Shaping a minibinder against a DjlA domain protein

A binder for this site has to cover hydrophobic side chains while also satisfying the acidic and polar groups scattered among them, on a surface made of helices and a short loop. The target is a co-chaperone DjlA N-terminal domain-containing protein from Alphaproteobacteria, and the binder is a three-helix protein of 79 residues.

Target sequence: MPSPVQDALIELMIVAASSDTTMTERELARIESLVGRLPVFEDFDMHRIAEVANACADKINGNGGFEEVVEAAIAAVPQKLQDTAYSLAVEVIASDLHTSQEELRFLEFMRDHLRLDRLTTAAIETAARARHRRLPDTLTQG

Starting binder: HRPTREELERIRRRRLRRHQAFVLRLVGRGANESTINFFILIHEEAARRGGESENERLFRRAALRFLRRVRERLRRRNQ

The predicted pose of the binder on its target:
Amino acid sequence: MPSPVQDALIELMIVAASSDTTMTERELARIESLVGRLPVFEDFDMHRIAEVANACADKINGNGGFEEVVEAAIAAVPQKLQDTAYSLAVEVIASDLHTSQEELRFLEFMRDHLRLDRLTTAAIETAARARHRRLPDTLTQG
Amino acid sequence: HRPTREELERIRRRRLRRHQAFVLRLVGRGANESTINFFILIHEEAARRGGESENERLFRRAALRFLRRVRERLRRRNQ
């Protein structure tokens, strides 16, 4: 799989993490974990994550707006991997356990540009929510 | 039960430490001035939007102060 697709997927995760102004080490650790273990990132050099972040930031700071950079990253993702792209963005956002209005807008923007049906995006969102639930207080005490 | 002022302050300080750790870890892996400028832009846009509590404004101010120091340090390394 070409390196530009891996870069685009990582860019989308970085932007997803940045859409919430809290930007914590949890989100960075989640990106590192996904890049380190998912098959789509096989043979990706982990040291290049910062390189991708720098390139992404150059584009946003320079000529393109936030939306133009995200659009370009989505366009670089083949149809077969668009559910993967959305899933990665949702996973990064869900790792913070609190979804802000900015994060919801980012996911909506992605849905508007991806060619995924609503059943697929809803399933991805539901699965992520299920994975990131906390135990209720009454259950942790027994 | 609503959090006390002390609890809110503790949450804010923890949030700041986590944000600083995020920035330093990414810089340690090679993030440059462009990435720091992007983070500054995000914080400035959030502050400009308004509607933040006093605790959020204190967080934002501290985060921006930190990011600007990191940016200055990176600029000196490139001279």
């Amino acid at each position: 799989m070409p390196s530009p697709v891996q870069d685009a997927l990582i860019e989308l995760m970085i932007v997803a993490a940045s859409s919430d102004t809290t930007m914590t080490e949890r989100e960075l650790a989640r990106i590192e974990s996904l890049v380190g273990r998912l098959p789509v990132f096989e043979d990706f050099d982990m040291h290049r994550i910062a390189e991708v972040a720098n390139a992404c930031a150059d584009k946003i700071n320079g000529n393109g707006g936030f939306e133009e950079v995200v659009e370009a990253a989505i366009a670089a993702v083949p149809q077969k991997l668009q559910d993967t792209a959305y899933s990665l963005a949702v996973e990064v956002i869900a790792s913070d356990l609190h979804t802000s209005q900015e994060e919801l807008r980012f996911l909506e923007f992605m849905r508007d540009h991806l060619r995924l049906d609503r059943l697929t995006t809803a399933a991805i969102e539901t699965a992520a929510r299920a994975r990131h639930r906390r135990l209720p207080d009454t259950l942790t005490q027994g | 039960h609503r959090p006390t002022r002390e609890e809110l302050e503790r949450i804010r300080r923890r949030r700041l430490r986590r944000h600083q750790a995020f920035v330093l870890r990414l810089v340690g892996r090679g993030a440059n001035e462009s990435t720091i400028n992007f983070f500054i832009l995000i914080h400035e846009e959030a502050a400009r939007r308004g509607g933040e509590s006093e605790n959020e404004r204190l967080f934002r101010r501290a985060a921006l102060r930190f990011l600007r120091r990191v940016r200055e340090r990176l600029r000196r390394r490139n001279q």

Every structure and outcome here comes from computation, with nothing measured in an experiment. Each candidate is built on and compared with the baseline, the best design so far. Target residues are marked as such, and all others belong to the binder.

The first candidate, R15Y/F22W/L26Y, alters helix 1, where R15 rests on target T22, F22 covers target M23, T24, E25 and L28, and L26 meets target L28. It scores far below the baseline, with no reliable binding arrangement. Larger rings may crowd the area around target L28, though no single mutation can be blamed.

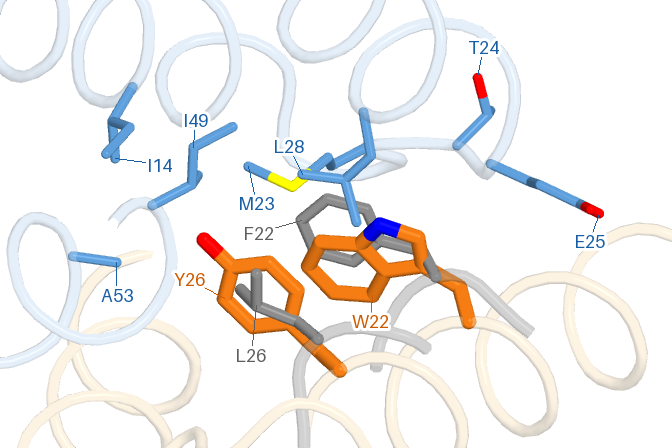
F22W and L26Y near target M23, E25 and L28, with old side chains gray, new ones orange and target residues blue. The close-ups each come from a single predicted structure, whose polar contacts are dashed; the discussion ignores those that don't recur across predictions.

L26I/F38K changes the leucine on target L28 and a helix 2 phenylalanine lying against target S18 and I60. The predicted effect is strongly negative, and the binder's placement becomes uncertain. A charge beside target I60 is plausibly costly, although the branched isoleucine could also contribute.

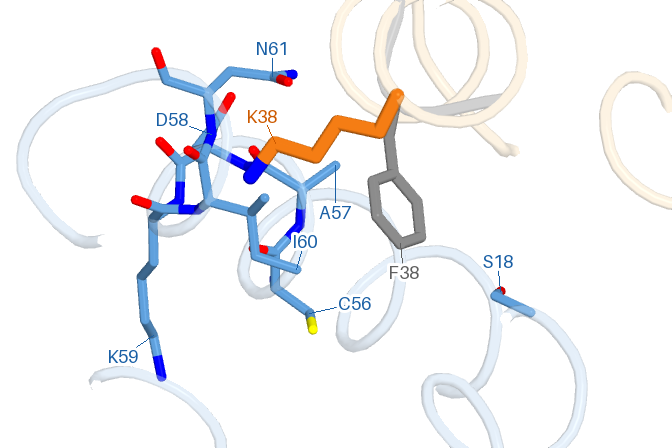
F38K laid onto the earlier design's pose, near target S18, A57 and I60.

In R25K/I42F/F59Y, the original R25 touches target L28 and forms a salt bridge with target E32, I42 sits against target S18, T21 and M23, and F59 on helix 3 grazes target T21. The candidate ranks far lower and yields no dependable complex. One possibility is that a rigid ring fits poorly at position 42.

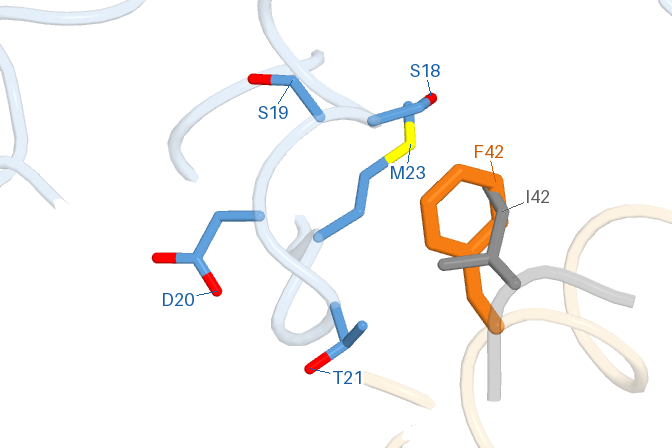
I42F beside target S18, T21 and M23.

N37Q/L41M replaces two helix 2 residues that only brush target N61. It ranks higher and becomes the baseline. Q37 now rests against target N61, while M41 lightly touches target I60. Glutamine's extra methylene probably improves its reach while keeping a polar tip, but the two mutations share the credit.

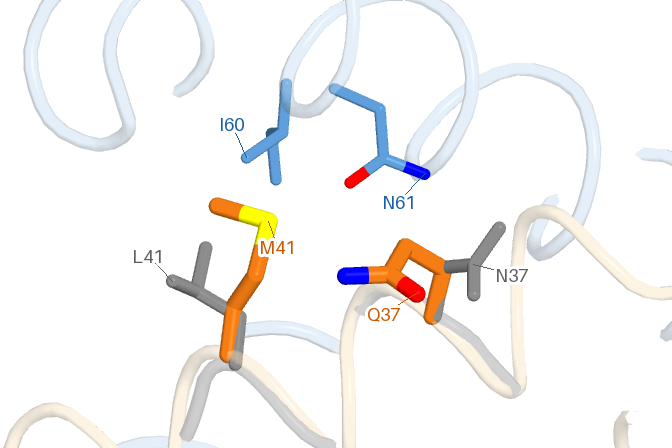
N37Q and L41M with target I60 and N61.

F22M/A31S changes the ring now lying over target M23, T24 and L28, along with a loop alanine that skims target A50 and N54. The result falls far below the baseline. M22 reaches the same residues plus target E25, and S31 keeps alanine's light contacts, but H19 no longer leans on target M23. A flexible chain may support this patch less well than a flat ring.

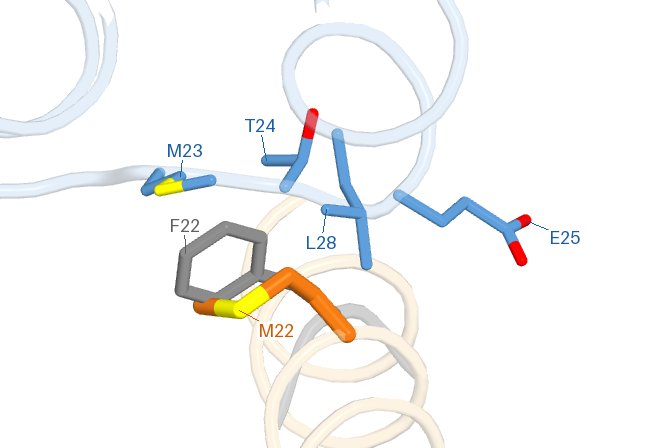
F22M against target M23, T24, E25 and L28.

Next comes R29I/N32D/F39Y. R29 pairs with target E32, N32 contacts target N54 and hydrogen-bonds to it through the backbone, and F39 touches target M23. The predicted effect is about neutral, so the baseline stays. I29 meets target L28 and A50, D32 keeps the old contacts, and Y39 adds a hydrogen bond to target S18. These gains may offset losing the salt bridge, H19's packing on target M23 and T35's bond to the target A53 backbone.

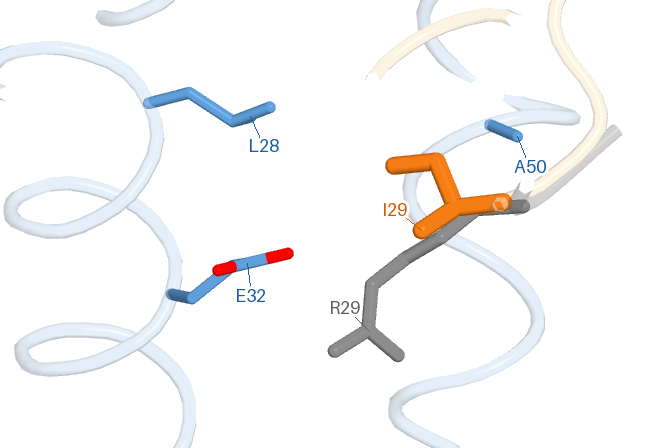
R29I among target L28, E32 and A50.

R29Y/S34N/H43F also replaces the partner of target E32. S34 touches target A57 and hydrogen-bonds to target D58 and N61, while H43 lies on target T21 and M23. This candidate ranks far lower. Y29 hydrogen-bonds to target E32, and N34 keeps both bonds but leaves target A57. Neither F43 nor H19 packs against target M23, so uncovering that methionine is a plausible cause.

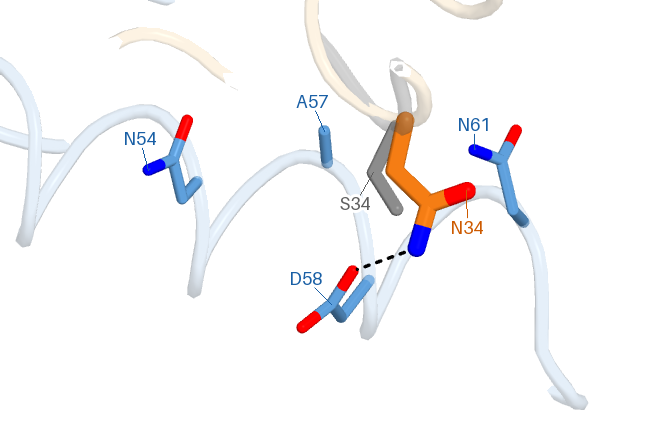
S34N near target N54, A57, D58 and N61.

F38W/R77A changes the ring on target S18, A57 and I60, and a helix 3 arginine with no lasting target contact. The predicted effect is positive, and both mutations carry forward. W38 keeps those partners and adds target I14, V15 and C56; elsewhere, R15 gains a hydrogen bond to target T22. A77 makes no lasting contact either, so the likelier explanation is that the larger indole fills a mostly hydrophobic pocket more completely.

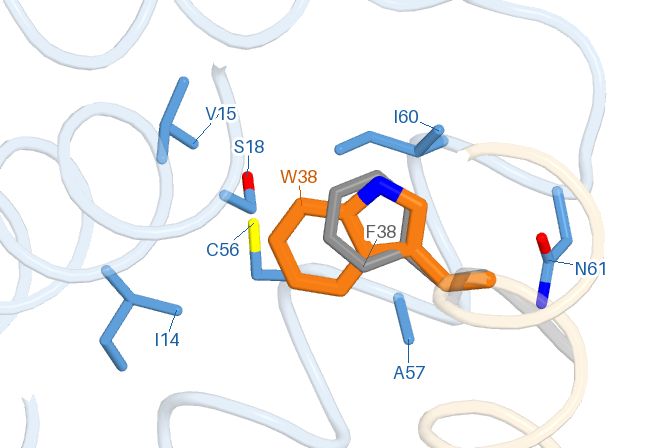
F38W with target I14, V15, S18, C56, A57 and I60.

R15Y/R29Y/R73E replaces three arginines: R15 bonded to target T22, R29 paired with target E32, and R73, which has no stable partner on the target. It scores above the baseline and takes its place. Y15 and E73 make no persistent contact, while Y29 hydrogen-bonds to target E32 and lies against target E32, M46 and H47. Tyrosine may help by adding surface while keeping a polar link. Both tyrosines appeared in earlier losing candidates, which suggests that their companions caused those losses, although the baseline has since changed.

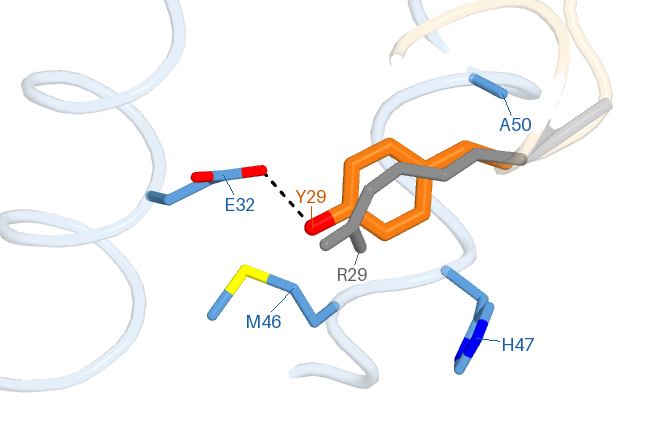
R29Y beside target E32, M46 and H47.

F22Y/G30N/I42K involves the ring over target M23, T24, E25 and L28, a loop glycine whose backbone bonds to target N54, and the isoleucine on target T21 and M23. It ranks far lower, without a trustworthy placement. A hydroxyl and a charge may be expensive to bury, and the loop may need glycine's flexibility.

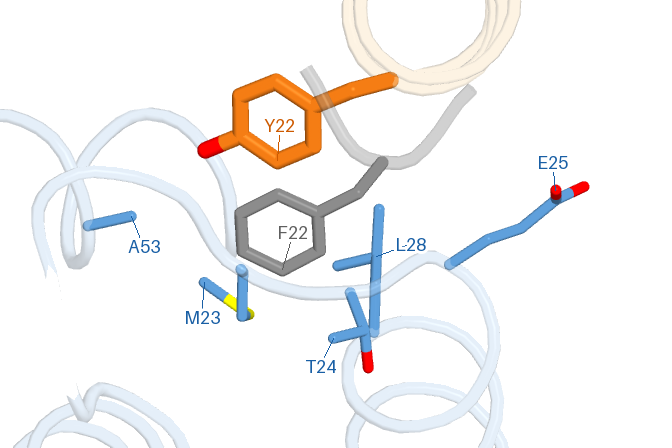
F22Y near target M23, T24, E25 and L28.

In H19R/A31L/F39L, the original H19 and F39 both touch target M23, with H19 also bonding to its backbone, and A31 grazes target A50 and N54. The predicted effect is strongly negative, and no clear binding mode emerges. Disturbing two partners of the methionine could explain this, as could added bulk in the binder's loop.

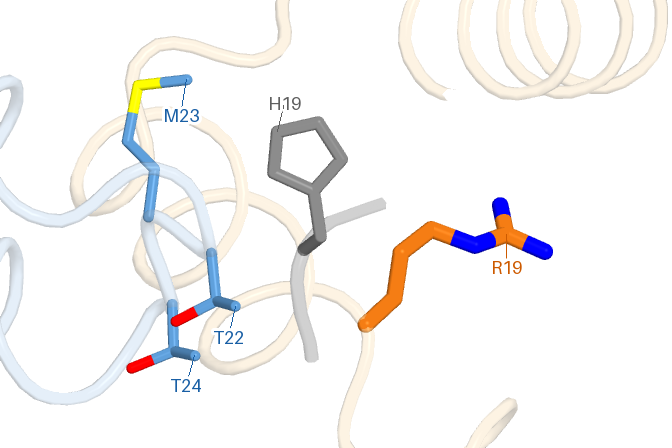
H19R laid onto the earlier design's pose, beside target T22, M23 and T24.

Q37N/W38F restores two starting residues. By now Q37 only brushes target N61, while W38 spans the pocket around target V15 and I60. The candidate scores below the baseline. N37 has no steady partner, and F38 touches target S18, A57, I60 and F66 but gives up target I14, V15 and C56. This supports the idea that tryptophan's reach matters.

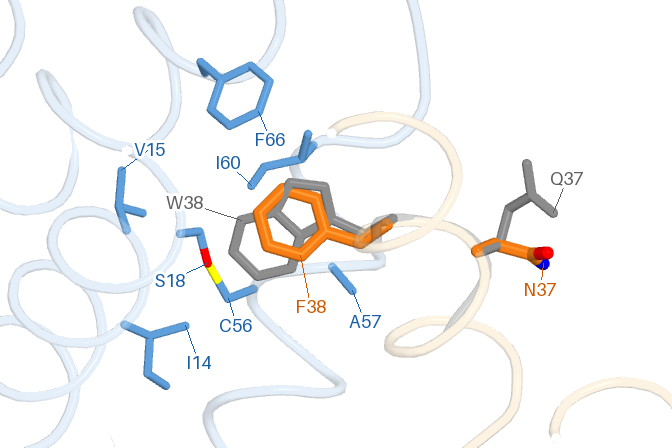
W38F and Q37N with target I14, V15, C56, I60 and F66.

R18I/W38I changes the same tryptophan and R18, which lies on target T24, shares a backbone hydrogen bond with target E25 and sits near the like-charged target R26. It ranks far lower, leaving the complex poorly defined. Any relief from repulsion is presumably outweighed by a smaller side chain in the pocket or by losing arginine's packing.

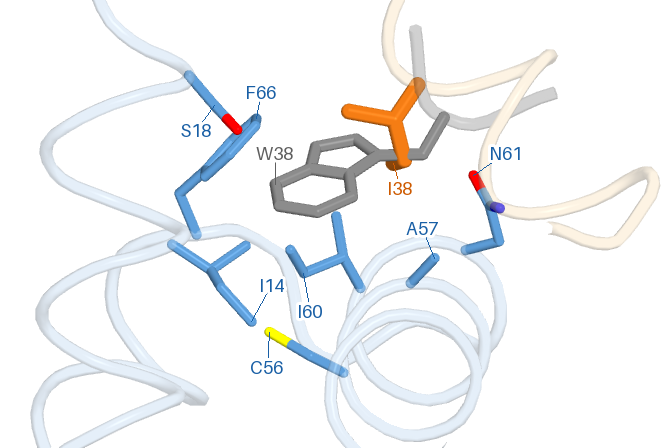
W38I among target I14, S18, C56, A57 and I60.

F22I/I42G alters two residues that meet target M23, with F22 also covering target T24, E25 and L28, and I42 touching target T21. It scores far below the baseline. I22 retains only target E25, G42 has no stable contact, and the binder shifts. R18 loses its contacts, while R49 gains a bond to the target D20 backbone. The original pair probably holds the target loop in register.

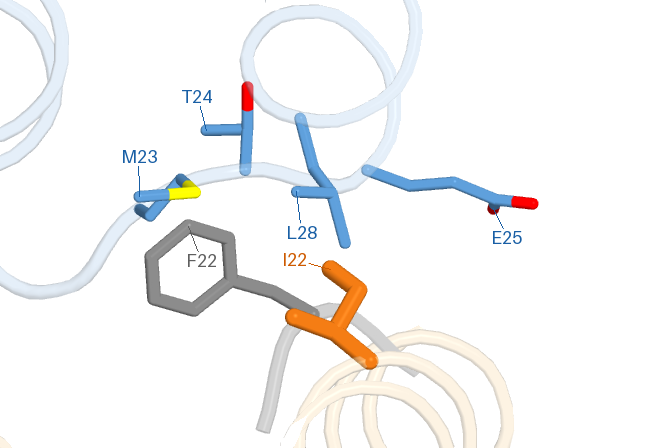
F22I beside target M23, T24, E25 and L28.

R18K/R60K swaps the arginine on target T24 and E25, and a helix 3 arginine that hydrogen-bonds to target T21. The predicted effect is negative. K18 keeps the packing and backbone bond without the close approach to target R26. K60 and H43 touch target T21, but position 60's hydrogen bond is gone, suggesting that arginine's geometry matters beyond its charge.

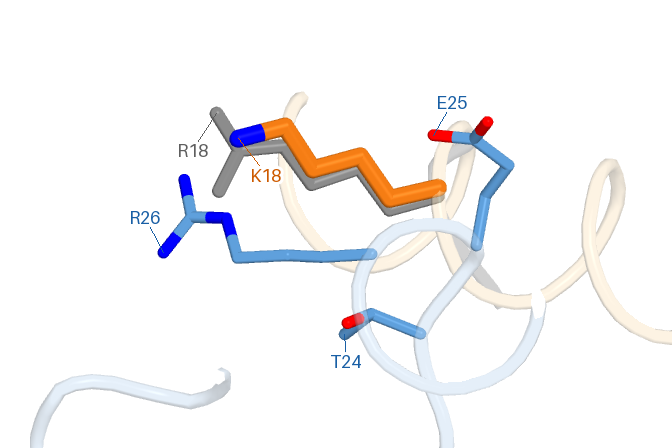
R18K with target T24, E25 and R26.

Q37D/W38F/E73R changes the glutamine grazing target N61, the tryptophan in the pocket and a glutamate with no regular target contact. It ranks lower. D37 still grazes target N61, R73 remains uninvolved, and I42 gains target S18. F38 again misses target I14, V15 and C56, making the smaller ring the likeliest cause.

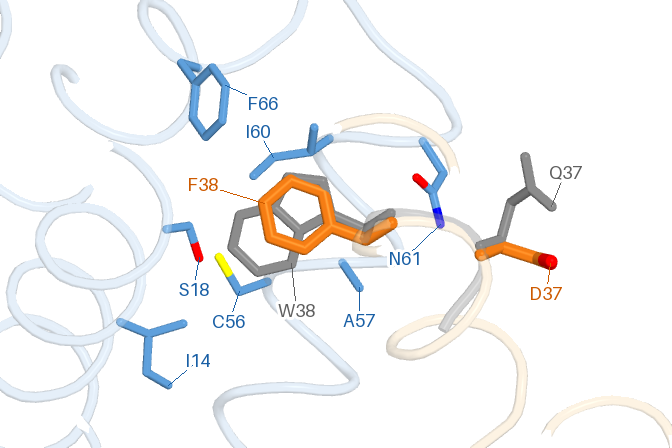
W38F and Q37D near target I14, C56, I60 and N61.

A21T/L26K acts on helix 1, where A21 rests on target E25 and L26 lightly contacts target L28, I49 and A50. The candidate falls far below the baseline and cannot be placed with confidence. Lysine would bring charge into nonpolar surroundings, and threonine suits helices less well than alanine, so either could be responsible.

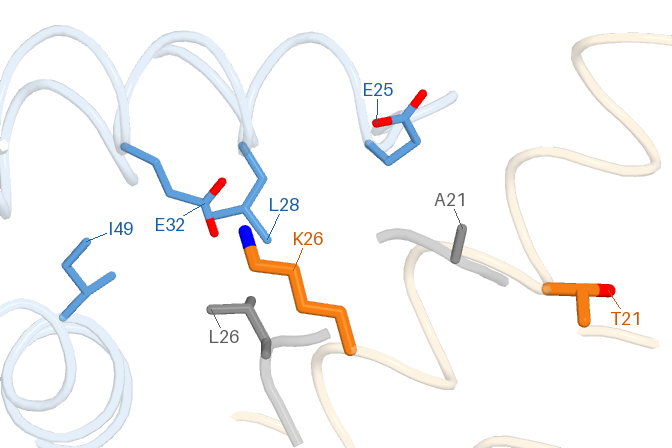
L26K and A21T laid onto the earlier design's pose, near target E25, L28 and I49.

F22L/G30V/I42Y replaces the two hydrophobic residues flanking target M23 and the glycine bonded to target N54. The predicted effect is strongly negative, with no reliable structure to explain it. Valine may strain a turn suited to glycine, and the other mutations may spoil the fit around the target loop.

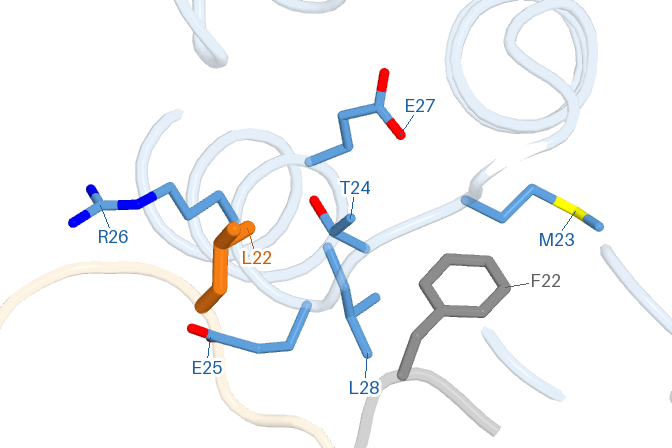
F22L laid onto the earlier design's pose, with target M23, T24, E25 and L28.

F22V/W38V/I42W changes the ring over target M23, T24, E25 and L28, the pocket tryptophan, and the isoleucine on target T21 and M23. It ranks far lower. V22 loses target L28, V38 keeps only target A57 and I60, W42 touches target S18 instead of the loop, and R18 disengages. Bulk at position 42 apparently cannot replace coverage removed elsewhere.

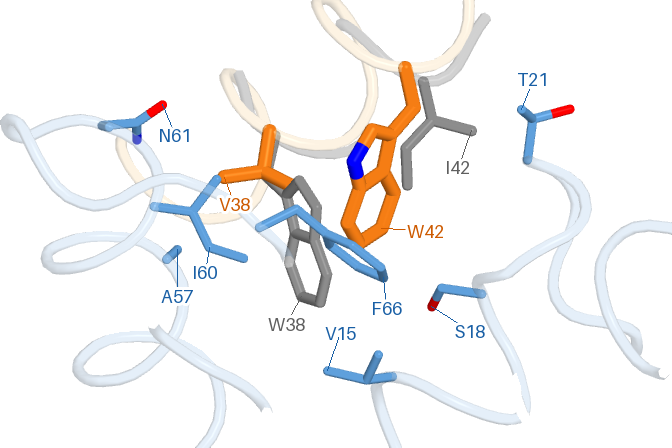
W38V and I42W among target S18, T21, A57 and I60.

The best design overall is the baseline established by R15Y/R29Y/R73E, which also carries N37Q/L41M and F38W/R77A. It ranks far higher than the starting binder, and its interface is predicted with confidence.

Final binder: HRPTREELERIRRRYLRRHQAFVLRLVGYGANESTIQWFIMIHEEAARRGGESENERLFRRAALRFLRRVREELRRANQ

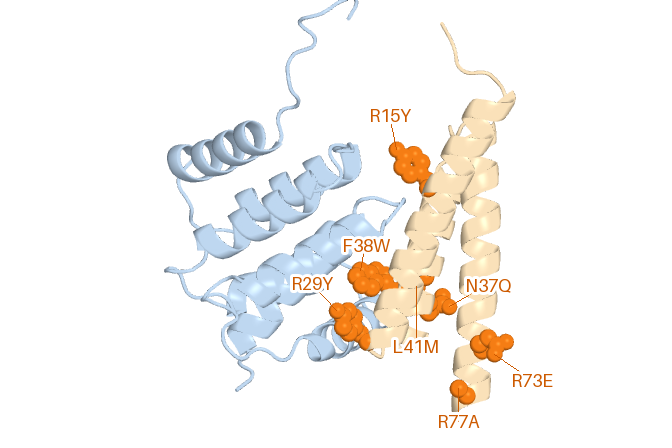
The whole final complex, with the target pale blue, the binder pale orange and side chains that differ from the start as orange spheres.

The predictions favor a binder that covers two hydrophobic patches with closely fitted side chains. The pocket lined by target I14, V15, S18, C56, A57 and I60 is best served by tryptophan at position 38. The region around target M23 and L28 favors the ring of F22 and the branched chain of I42, supported by H19, F39 and H43. Every candidate altering position 22 or 42 ranks far lower, although each also carries other mutations.

Around these patches, the favored design meets target E32 with a positive R25 and a hydrogen-bonding ring at Y29. G30, N32 and T35 bond to target N54, the small S34 bonds to target D58 and N61, R49 pairs with target E102, and R60 bonds to target T21. The predictions argue against lysine at positions 26, 38 or 42, smaller residues at 38, replacing the loop glycine, and assuming that a similar side chain, such as lysine for arginine, will do the same job.